# Designing a minibinder against the cluster-binding domain of NfuA

The binder covered a largely helical surface of the target, where nonpolar side chains lay between charged residues and a cysteine-bearing loop. That target was the 4Fe-4S-binding domain of NfuA, an Fe-S cluster biogenesis protein from Spirochaetota.

Target sequence: MSEEINFDELSIVQKLRLIEDKLNQEVRPMLVLDGGDMEIVDLKEDEDGTLLLFIQYLGACNGCPSASTGTLMAIQQYLNVKISDRIEVIPVQ

Starting minibinder, 90 residues: NEEEEEEEEEDEEDLVRMILFMFEALRAMRRFMRNDDEGDKEEKREQLEELEEEYEILMRKREENDKPKYDRIIAFFEILIEMFRKVLNQ

The predicted pose of the binder on its target:
Amino acid sequence: MSEEINFDELSIVQKLRLIEDKLNQEVRPMLVLDGGDMEIVDLKEDEDGTLLLFIQYLGACNGCPSASTGTLMAIQQYLNVKISDRIEVIPVQ
Amino acid sequence: NEEEEEEEEEDEEDLVRMILFMFEALRAMRRFMRNDDEGDKEEKREQLEELEEEYEILMRKREENDKPKYDRIIAFFEILIEMFRKVLNQ
């Protein structure tokens, strides 16, 4: 019997750890296959409850900035499905 | 209720599968843009056809089951398809 933990009630550190675990399990391996990676820079909660996840995309796709944008969108969708639809991914340069 | 829990798990698995497919499509996009040769046009068309097929499946599921949680991923598929069409036409 597992206790359901409401994600919205977790501390910011607990939220970050859960997000990092999911990304490490399913997202980063796919990025590394194509010579890229990502790094979490920060996690902030906005006044309206939106979680701003600042991600730096590592690795360059020569001449394909659209693919980098699409990758960040896919990461956001993954987190919205697996964790919370209040997570927004913000690119950090 | 077991039937409701199973449906929710199937929906989540379905969405995750589609998102992972989006990562594969983005990986293919990067490959096409790095070393675009005339010999790769058939591969580009095949990838676009796969995207369009998955899009039709998502649209059918959205309409048949009235599941608005699919709206976001459908919108991203539309963006991906547009990106592939632009690459194919260049």

Binder helix 1 ran along this surface, with Leu15, Val16 and Ile19 near target Val81, Phe23 against target Val27, Met30, Ala74 and Ile75, and Arg30 paired with target Asp34. Helix 3 lay alongside. All structures and effects on binding were computed with a model, and none was measured. Each variant was made from, and compared with, the best design so far, called the template.

## 1. V16I, K44L, K86Q

The calculation strongly favored V16I, K44L and K86Q, and this variant became the template. Binder Val16 had touched only target Lys82, whereas Ile16, one carbon larger, also reached Tyr78 and Val81. Positions 44 and 86 had no lasting target contact, so fuller nonpolar packing at 16 was the likeliest explanation, though it was not tested alone.

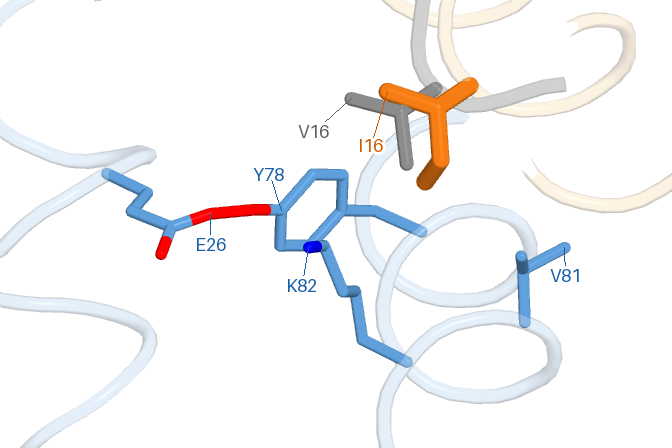
V16I beside target Tyr78, Val81 and Lys82, with the old side chain gray, the new one orange and target residues blue. In every panel, a dashed line is a polar contact in that particular model; the discussion ignores those that don't recur across predictions.

## 2. R30K, I79F

R30K with I79F came out ahead in the prediction, and both were kept. Binder Lys30 preserved arginine's salt bridge to target Asp34 and its hydrogen bonds to Tyr57 and Thr71. On helix 3, Ile79 had only grazed target Met73, while Phe79 lay against Ser66, Thr69, Gly70 and Met73. The broader ring may have covered this helix better, since glycine leaves its backbone exposed.

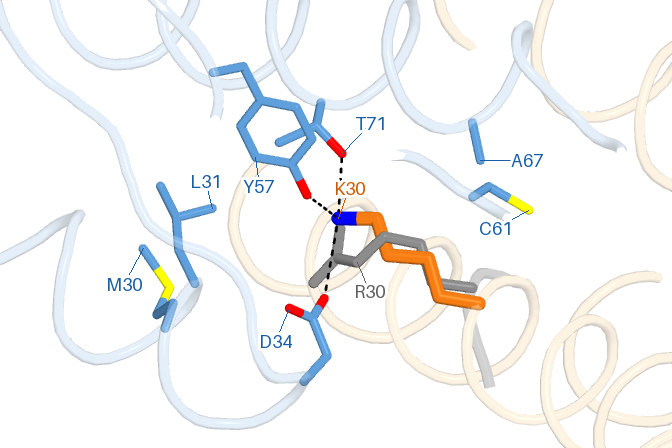
R30K with target Asp34, Tyr57 and Thr71.

## 3. E12I, I19E, I73P, F79W

Together, E12I, I19E, I73P and F79W were predicted to be very harmful. The binder could not be placed reliably, leaving its new contacts unknown. Plausible causes included a charge where Ile19 had met target Gln77 and Tyr78, a proline disrupting helix 3, and an oversized ring at 79.

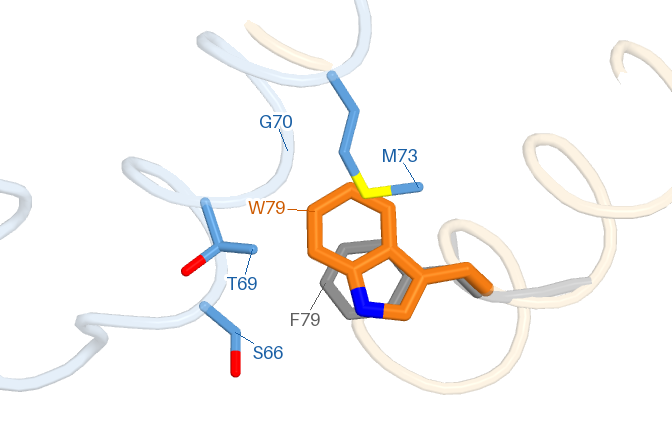
F79W laid onto the earlier design's pose, with target Ser66, Thr69, Gly70 and Met73.

## 4. L15M, L26I, R27M

The variant carrying L15M, L26I and R27M fell far behind in the prediction. Binder Met15 still met target Val81, and Ile26 still met Ala67 and Gly70. Binder Met27 kept target Asp34 as a neighbor but lost Leu33, while Phe23 lost target Ile75. These modest shifts did not explain so large a drop.

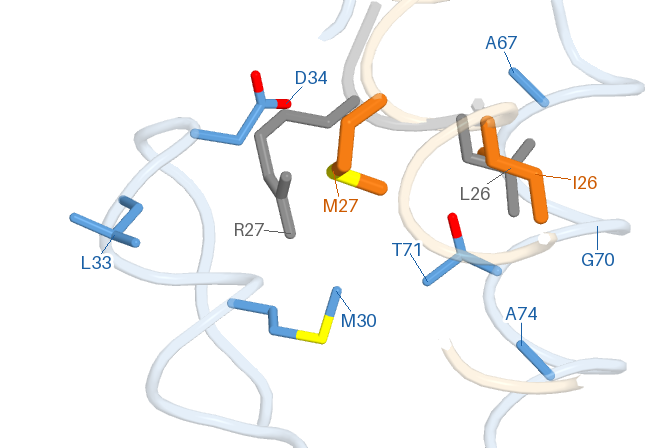
L26I and R27M near target Leu33, Asp34, Ala67 and Gly70.

## 5. E5A, E10Q, R27N, E54Q

E5A, E10Q, R27N and E54Q were predicted to be helpful as a set and entered the template. Only position 27 contacted the target. Where arginine had rested against target Leu33 and Asp34, Asn27 stayed beside Asp34 and hydrogen-bonded to the Met30 backbone. The short amide may have seated helix 1 better: binder Ile19 gained target Val81 and Phe23 gained Thr71, although Lys30 lost its salt bridge.

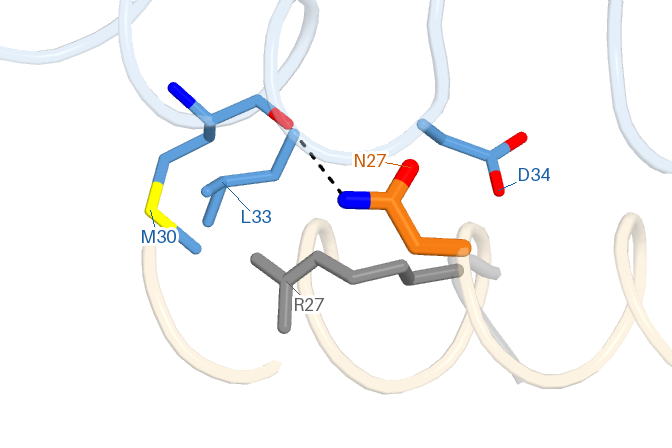
R27N with target Met30, Leu33 and Asp34.

## 6. N27K, F76I

N27K with F76I was predicted to be harmless but no improvement, so the template stood. Binder Lys27 lost the backbone hydrogen bond, and Ile76 retained target Met73 and Gln77 while losing Gly70 and Ala74. New contacts from binder Ile19 and Met22 to target Ala74 may have compensated.

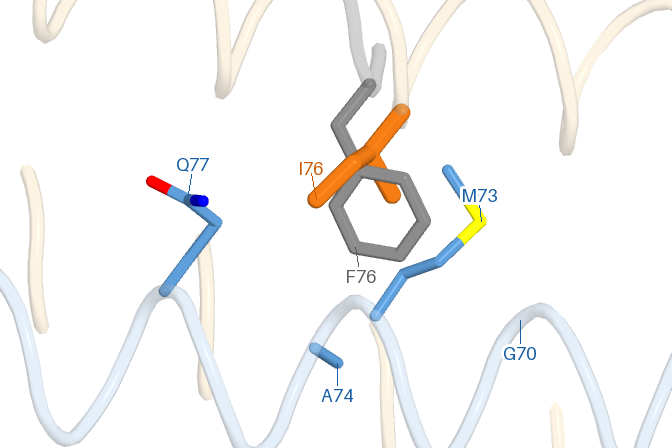
F76I with target Gly70, Met73, Ala74 and Gln77.

## 7. F23H, E24S, F79W

F23H, E24S and F79W were heavily disfavored by the calculation, which gave no dependable complex. Binder Phe23 had sat among target Val27, Met30, Leu31, Thr71, Ala74 and Ile75, a mostly nonpolar pocket probably ill suited to polar histidine. Replacing Glu24 beside target Met30, or Phe79 beside Met73, could also have contributed.

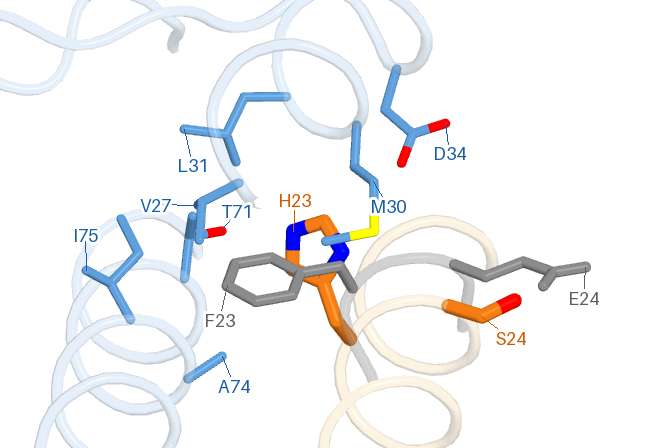
F23H and E24S near target Val27, Met30, Leu31 and Ile75.

## 8. E12K, E24R, N27Q, R72Y

With E12K, E24R, N27Q and R72Y, the design came out far behind in the prediction. The longer Gln27 hydrogen-bonded to the backbone of target Leu31 instead of Met30. Binder Arg24 merely brushed target Met30, and position 72 remained peripheral. Binder Lys12 now met target Val81 and Lys82, possibly bringing like charges too close.

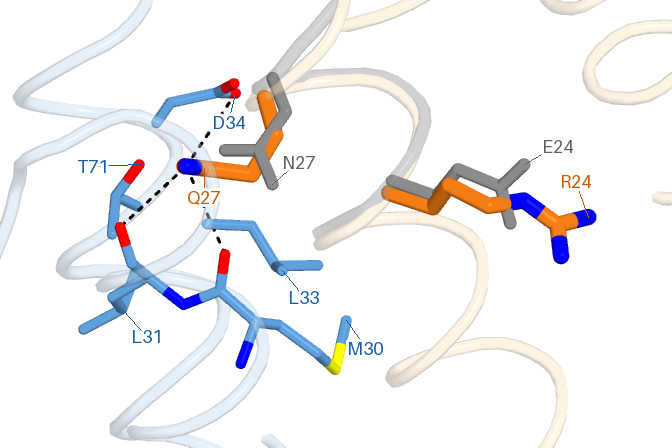
N27Q and E24R with target Met30, Leu31 and Asp34.

## 9. K30R, R34Q

K30R and R34Q left the prediction about level and were not adopted. Binder Gln34 gave up the salt bridge to target Asp34 for a hydrogen bond to the Ala60 backbone. Binder Arg30 lost target Tyr57 but kept Thr71 and took over the bridge, suggesting that either binder position could supply the positive charge.

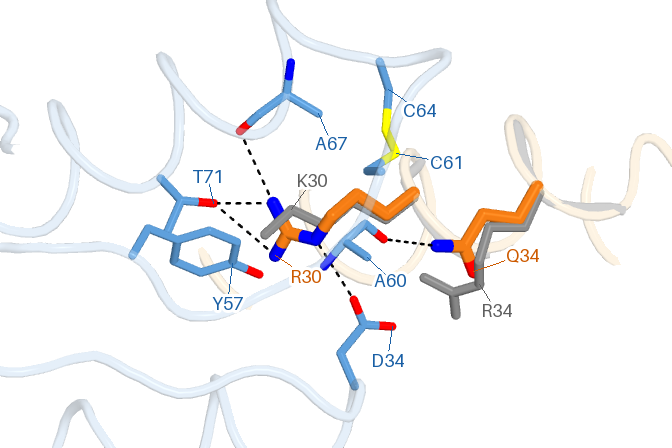
K30R and R34Q with target Asp34, Tyr57, Ala60 and Thr71.

## 10. F23Y, L26I, R34Q, F76N

The calculation strongly disfavored F23Y, L26I, R34Q and F76N, and no trustworthy binding arrangement emerged. Binder Tyr23 would have brought a hydroxyl into the nonpolar pocket, and Asn76 an amide against target Met73 and Ala74. Burying these polar groups may have been costly, but their effects could not be separated from those at 26 and 34.

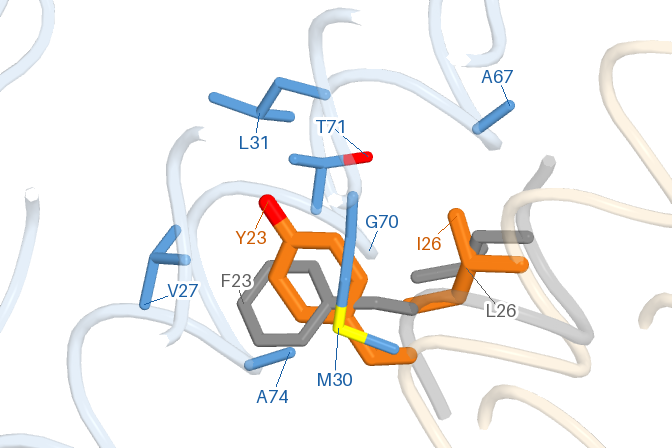
F23Y and L26I near target Val27, Met30, Gly70 and Ala74.

## 11. L26Y, N27H, R72T, M83W

L26Y, N27H, R72T and M83W were predicted to do great harm, and the binder's placement became uncertain. Binder Leu26 had lain against target Ala67, Gly70 and Thr71, and Met83 against Ser66. Small residues let helices approach closely, so bulky rings here may have forced the partners apart.

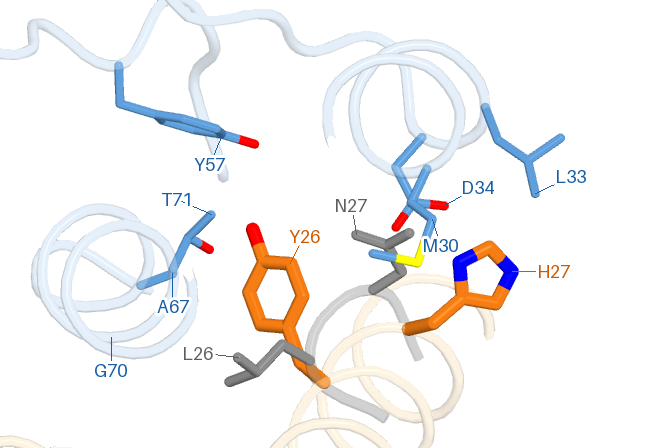
L26Y and N27H with target Met30, Asp34, Ala67 and Gly70.

## 12. E7D, R31H, I57E, K69R

E7D, R31H, I57E and K69R were favored by the calculation and carried forward. Binder His31 lost arginine's salt bridge to target Asp34, while Lys30 regained that bridge and reached target Cys64. Binder Arg69 only skimmed target Val81, and positions 7 and 57 stayed off the interface. Removing a competing charge may have freed Lys30, though no variant isolated this.

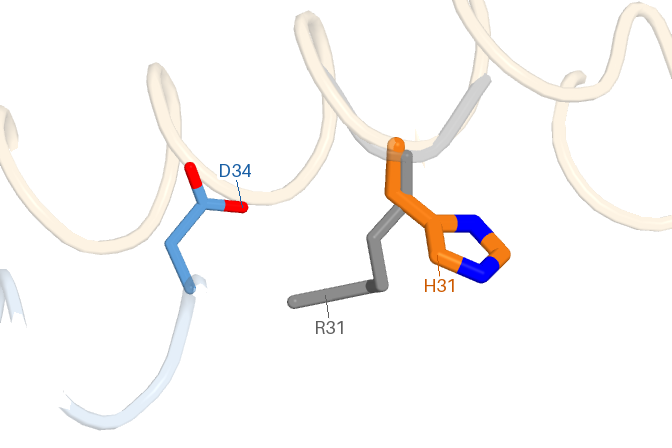
R31H with target Asp34.

## 13. K30H, E49A

K30H with E49A came out behind in the prediction. Binder His30 hydrogen-bonded to target Thr71 and the Ala67 backbone but lost Asp34, Tyr57, Cys61 and Cys64. Position 49 lay away from the target, so histidine's shorter reach and usually neutral ring were the probable cause.

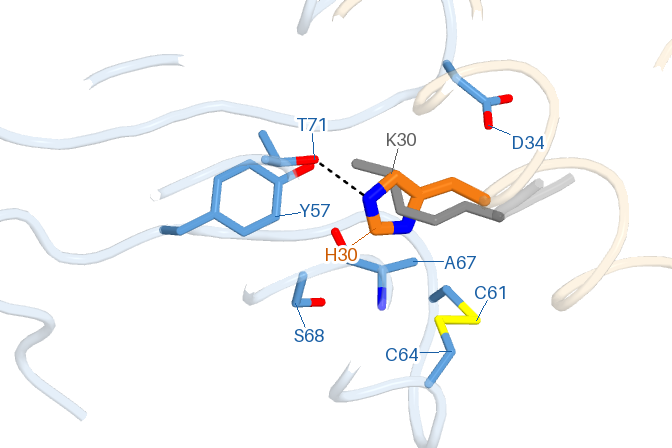
K30H with target Asp34, Tyr57, Ala67 and Thr71.

## 14. L20P, F23M, R34K, F76V

The prediction put L20P, F23M, R34K and F76V far behind the template. Binder Met23 lost target Val27, Thr71 and Ile75, Val76 lost Gly70 and Ala74, and Lys34 held no lasting contact. Binder Pro20 exchanged target Glu26 for Met30 and, lacking a backbone NH, may have distorted helix 1 as the packing thinned.

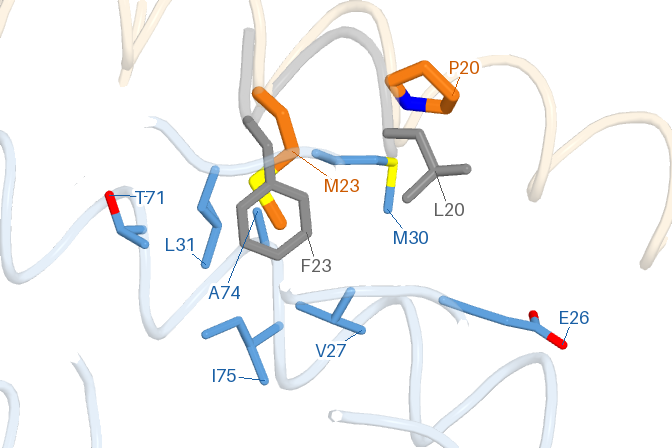
F23M and L20P near target Glu26, Val27, Met30 and Ile75.

## 15. N27M, R34M

N27M and R34M were predicted to be very harmful. Binder Met27 touched target Leu31 without asparagine's hydrogen bond, Met34 could form no salt bridge, and Lys30 lost target Cys64 and Thr71. Polar replacements at 27 and 34 had been tolerated in variants 6 and 9, suggesting that this region suited polar side chains.

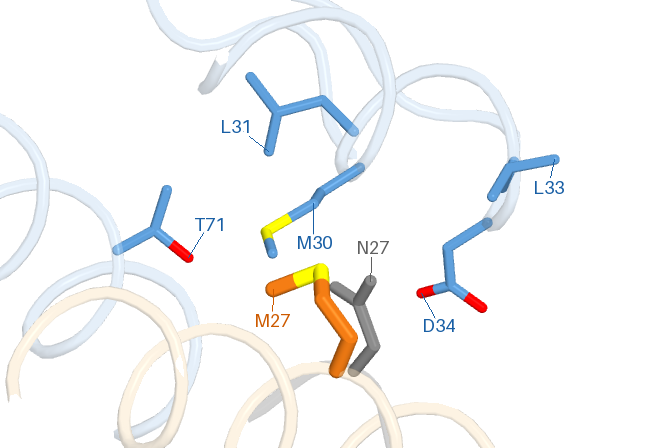
N27M with target Met30, Leu31 and Asp34.

## 16. E12D, L15D, F23L, L26H

E12D, L15D, F23L and L26H were sharply disfavored by the calculation. Binder Leu23 reached only target Met30, Leu31 and Ala74, apparently underfilling the pocket as methionine had. Binder Asp12 and Asp15 set charges against nonpolar target Val81, another possible cost. His26 gained a hydrogen bond to the backbone of target Ser66, but binder Met83 lost that neighbor.

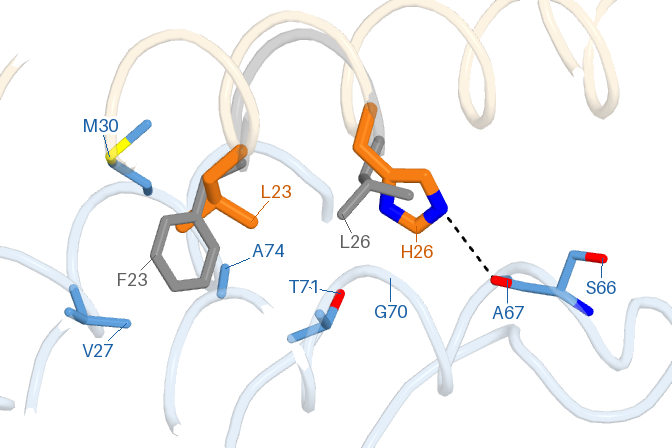
F23L and L26H with target Val27, Met30, Ser66 and Ala74.

## 17. L26I, N27M, K30R, F84H

The combination of L26I, N27M, K30R and F84H trailed far behind in the prediction. Binder Ile26 kept leucine's contacts, and position 84 had none. Met27 lost the backbone hydrogen bond, Arg30 retained only its bridge to target Asp34, and binder Arg34 lost its own. Since Arg30 had been tolerated in variant 9, the wider loss of polar contacts seemed a likelier cause than K30R alone.

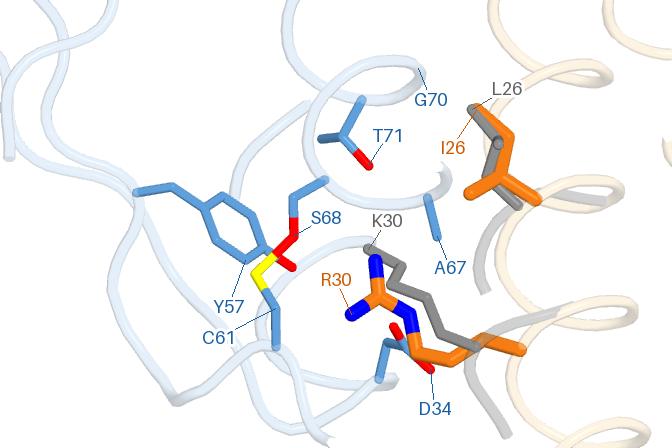
K30R and L26I with target Asp34, Tyr57, Ala67 and Thr71.

## What the target wanted from a binder

Variant 12 was the best design, far ahead of the start in the prediction and with a confidently modelled interface. It combined the mutations of variants 1, 2, 5 and 12.

Final sequence: NEEEAEDEEQDEEDLIRMILFMFEALNAMKHFMRNDDEGDKEELREQLEELEEQYEELMRKREENDKPRYDRIIAFFEFLIEMFRQVLNQ

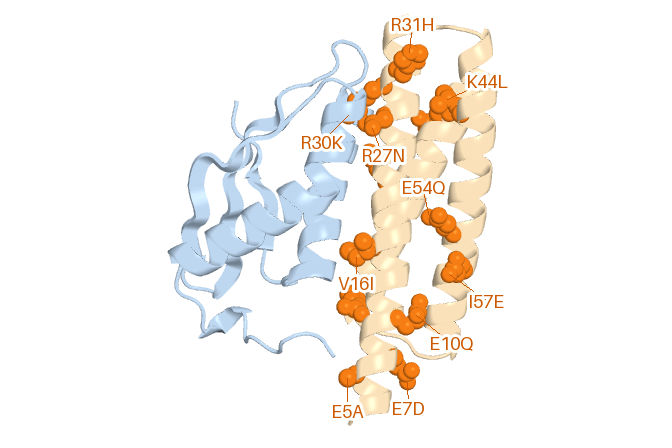
The final complex, with the target pale blue, the binder pale orange and side chains that differ from the start as orange spheres.

The predictions favored a nonpolar stripe on binder helix 1: Leu15, Ile16 and Ile19 around target Val81, Phe23 in the pocket between the target helices, and Leu26 over Ala67 and Gly70. Helix 3 extended it with Phe76 and Phe79 on target Met73, and Met83 on Ser66 and Ala67.

Around target Asp34, they favored polar binder residues: Asn27 bonding to the target backbone, and a long, positive Lys30 linking target Asp34, Tyr57 and Thr71, supported by Arg34. Lys27 with Ile76, and Arg30 with Gln34, were tolerated alternatives.

The predictions disfavored every variant that replaced binder Phe23 or Leu26, introduced a helical proline, or placed an acid at 15 or 19, methionine at 27, histidine at 30 or tryptophan at 79. Each came with other mutations, so these were risks to avoid rather than proven individual causes.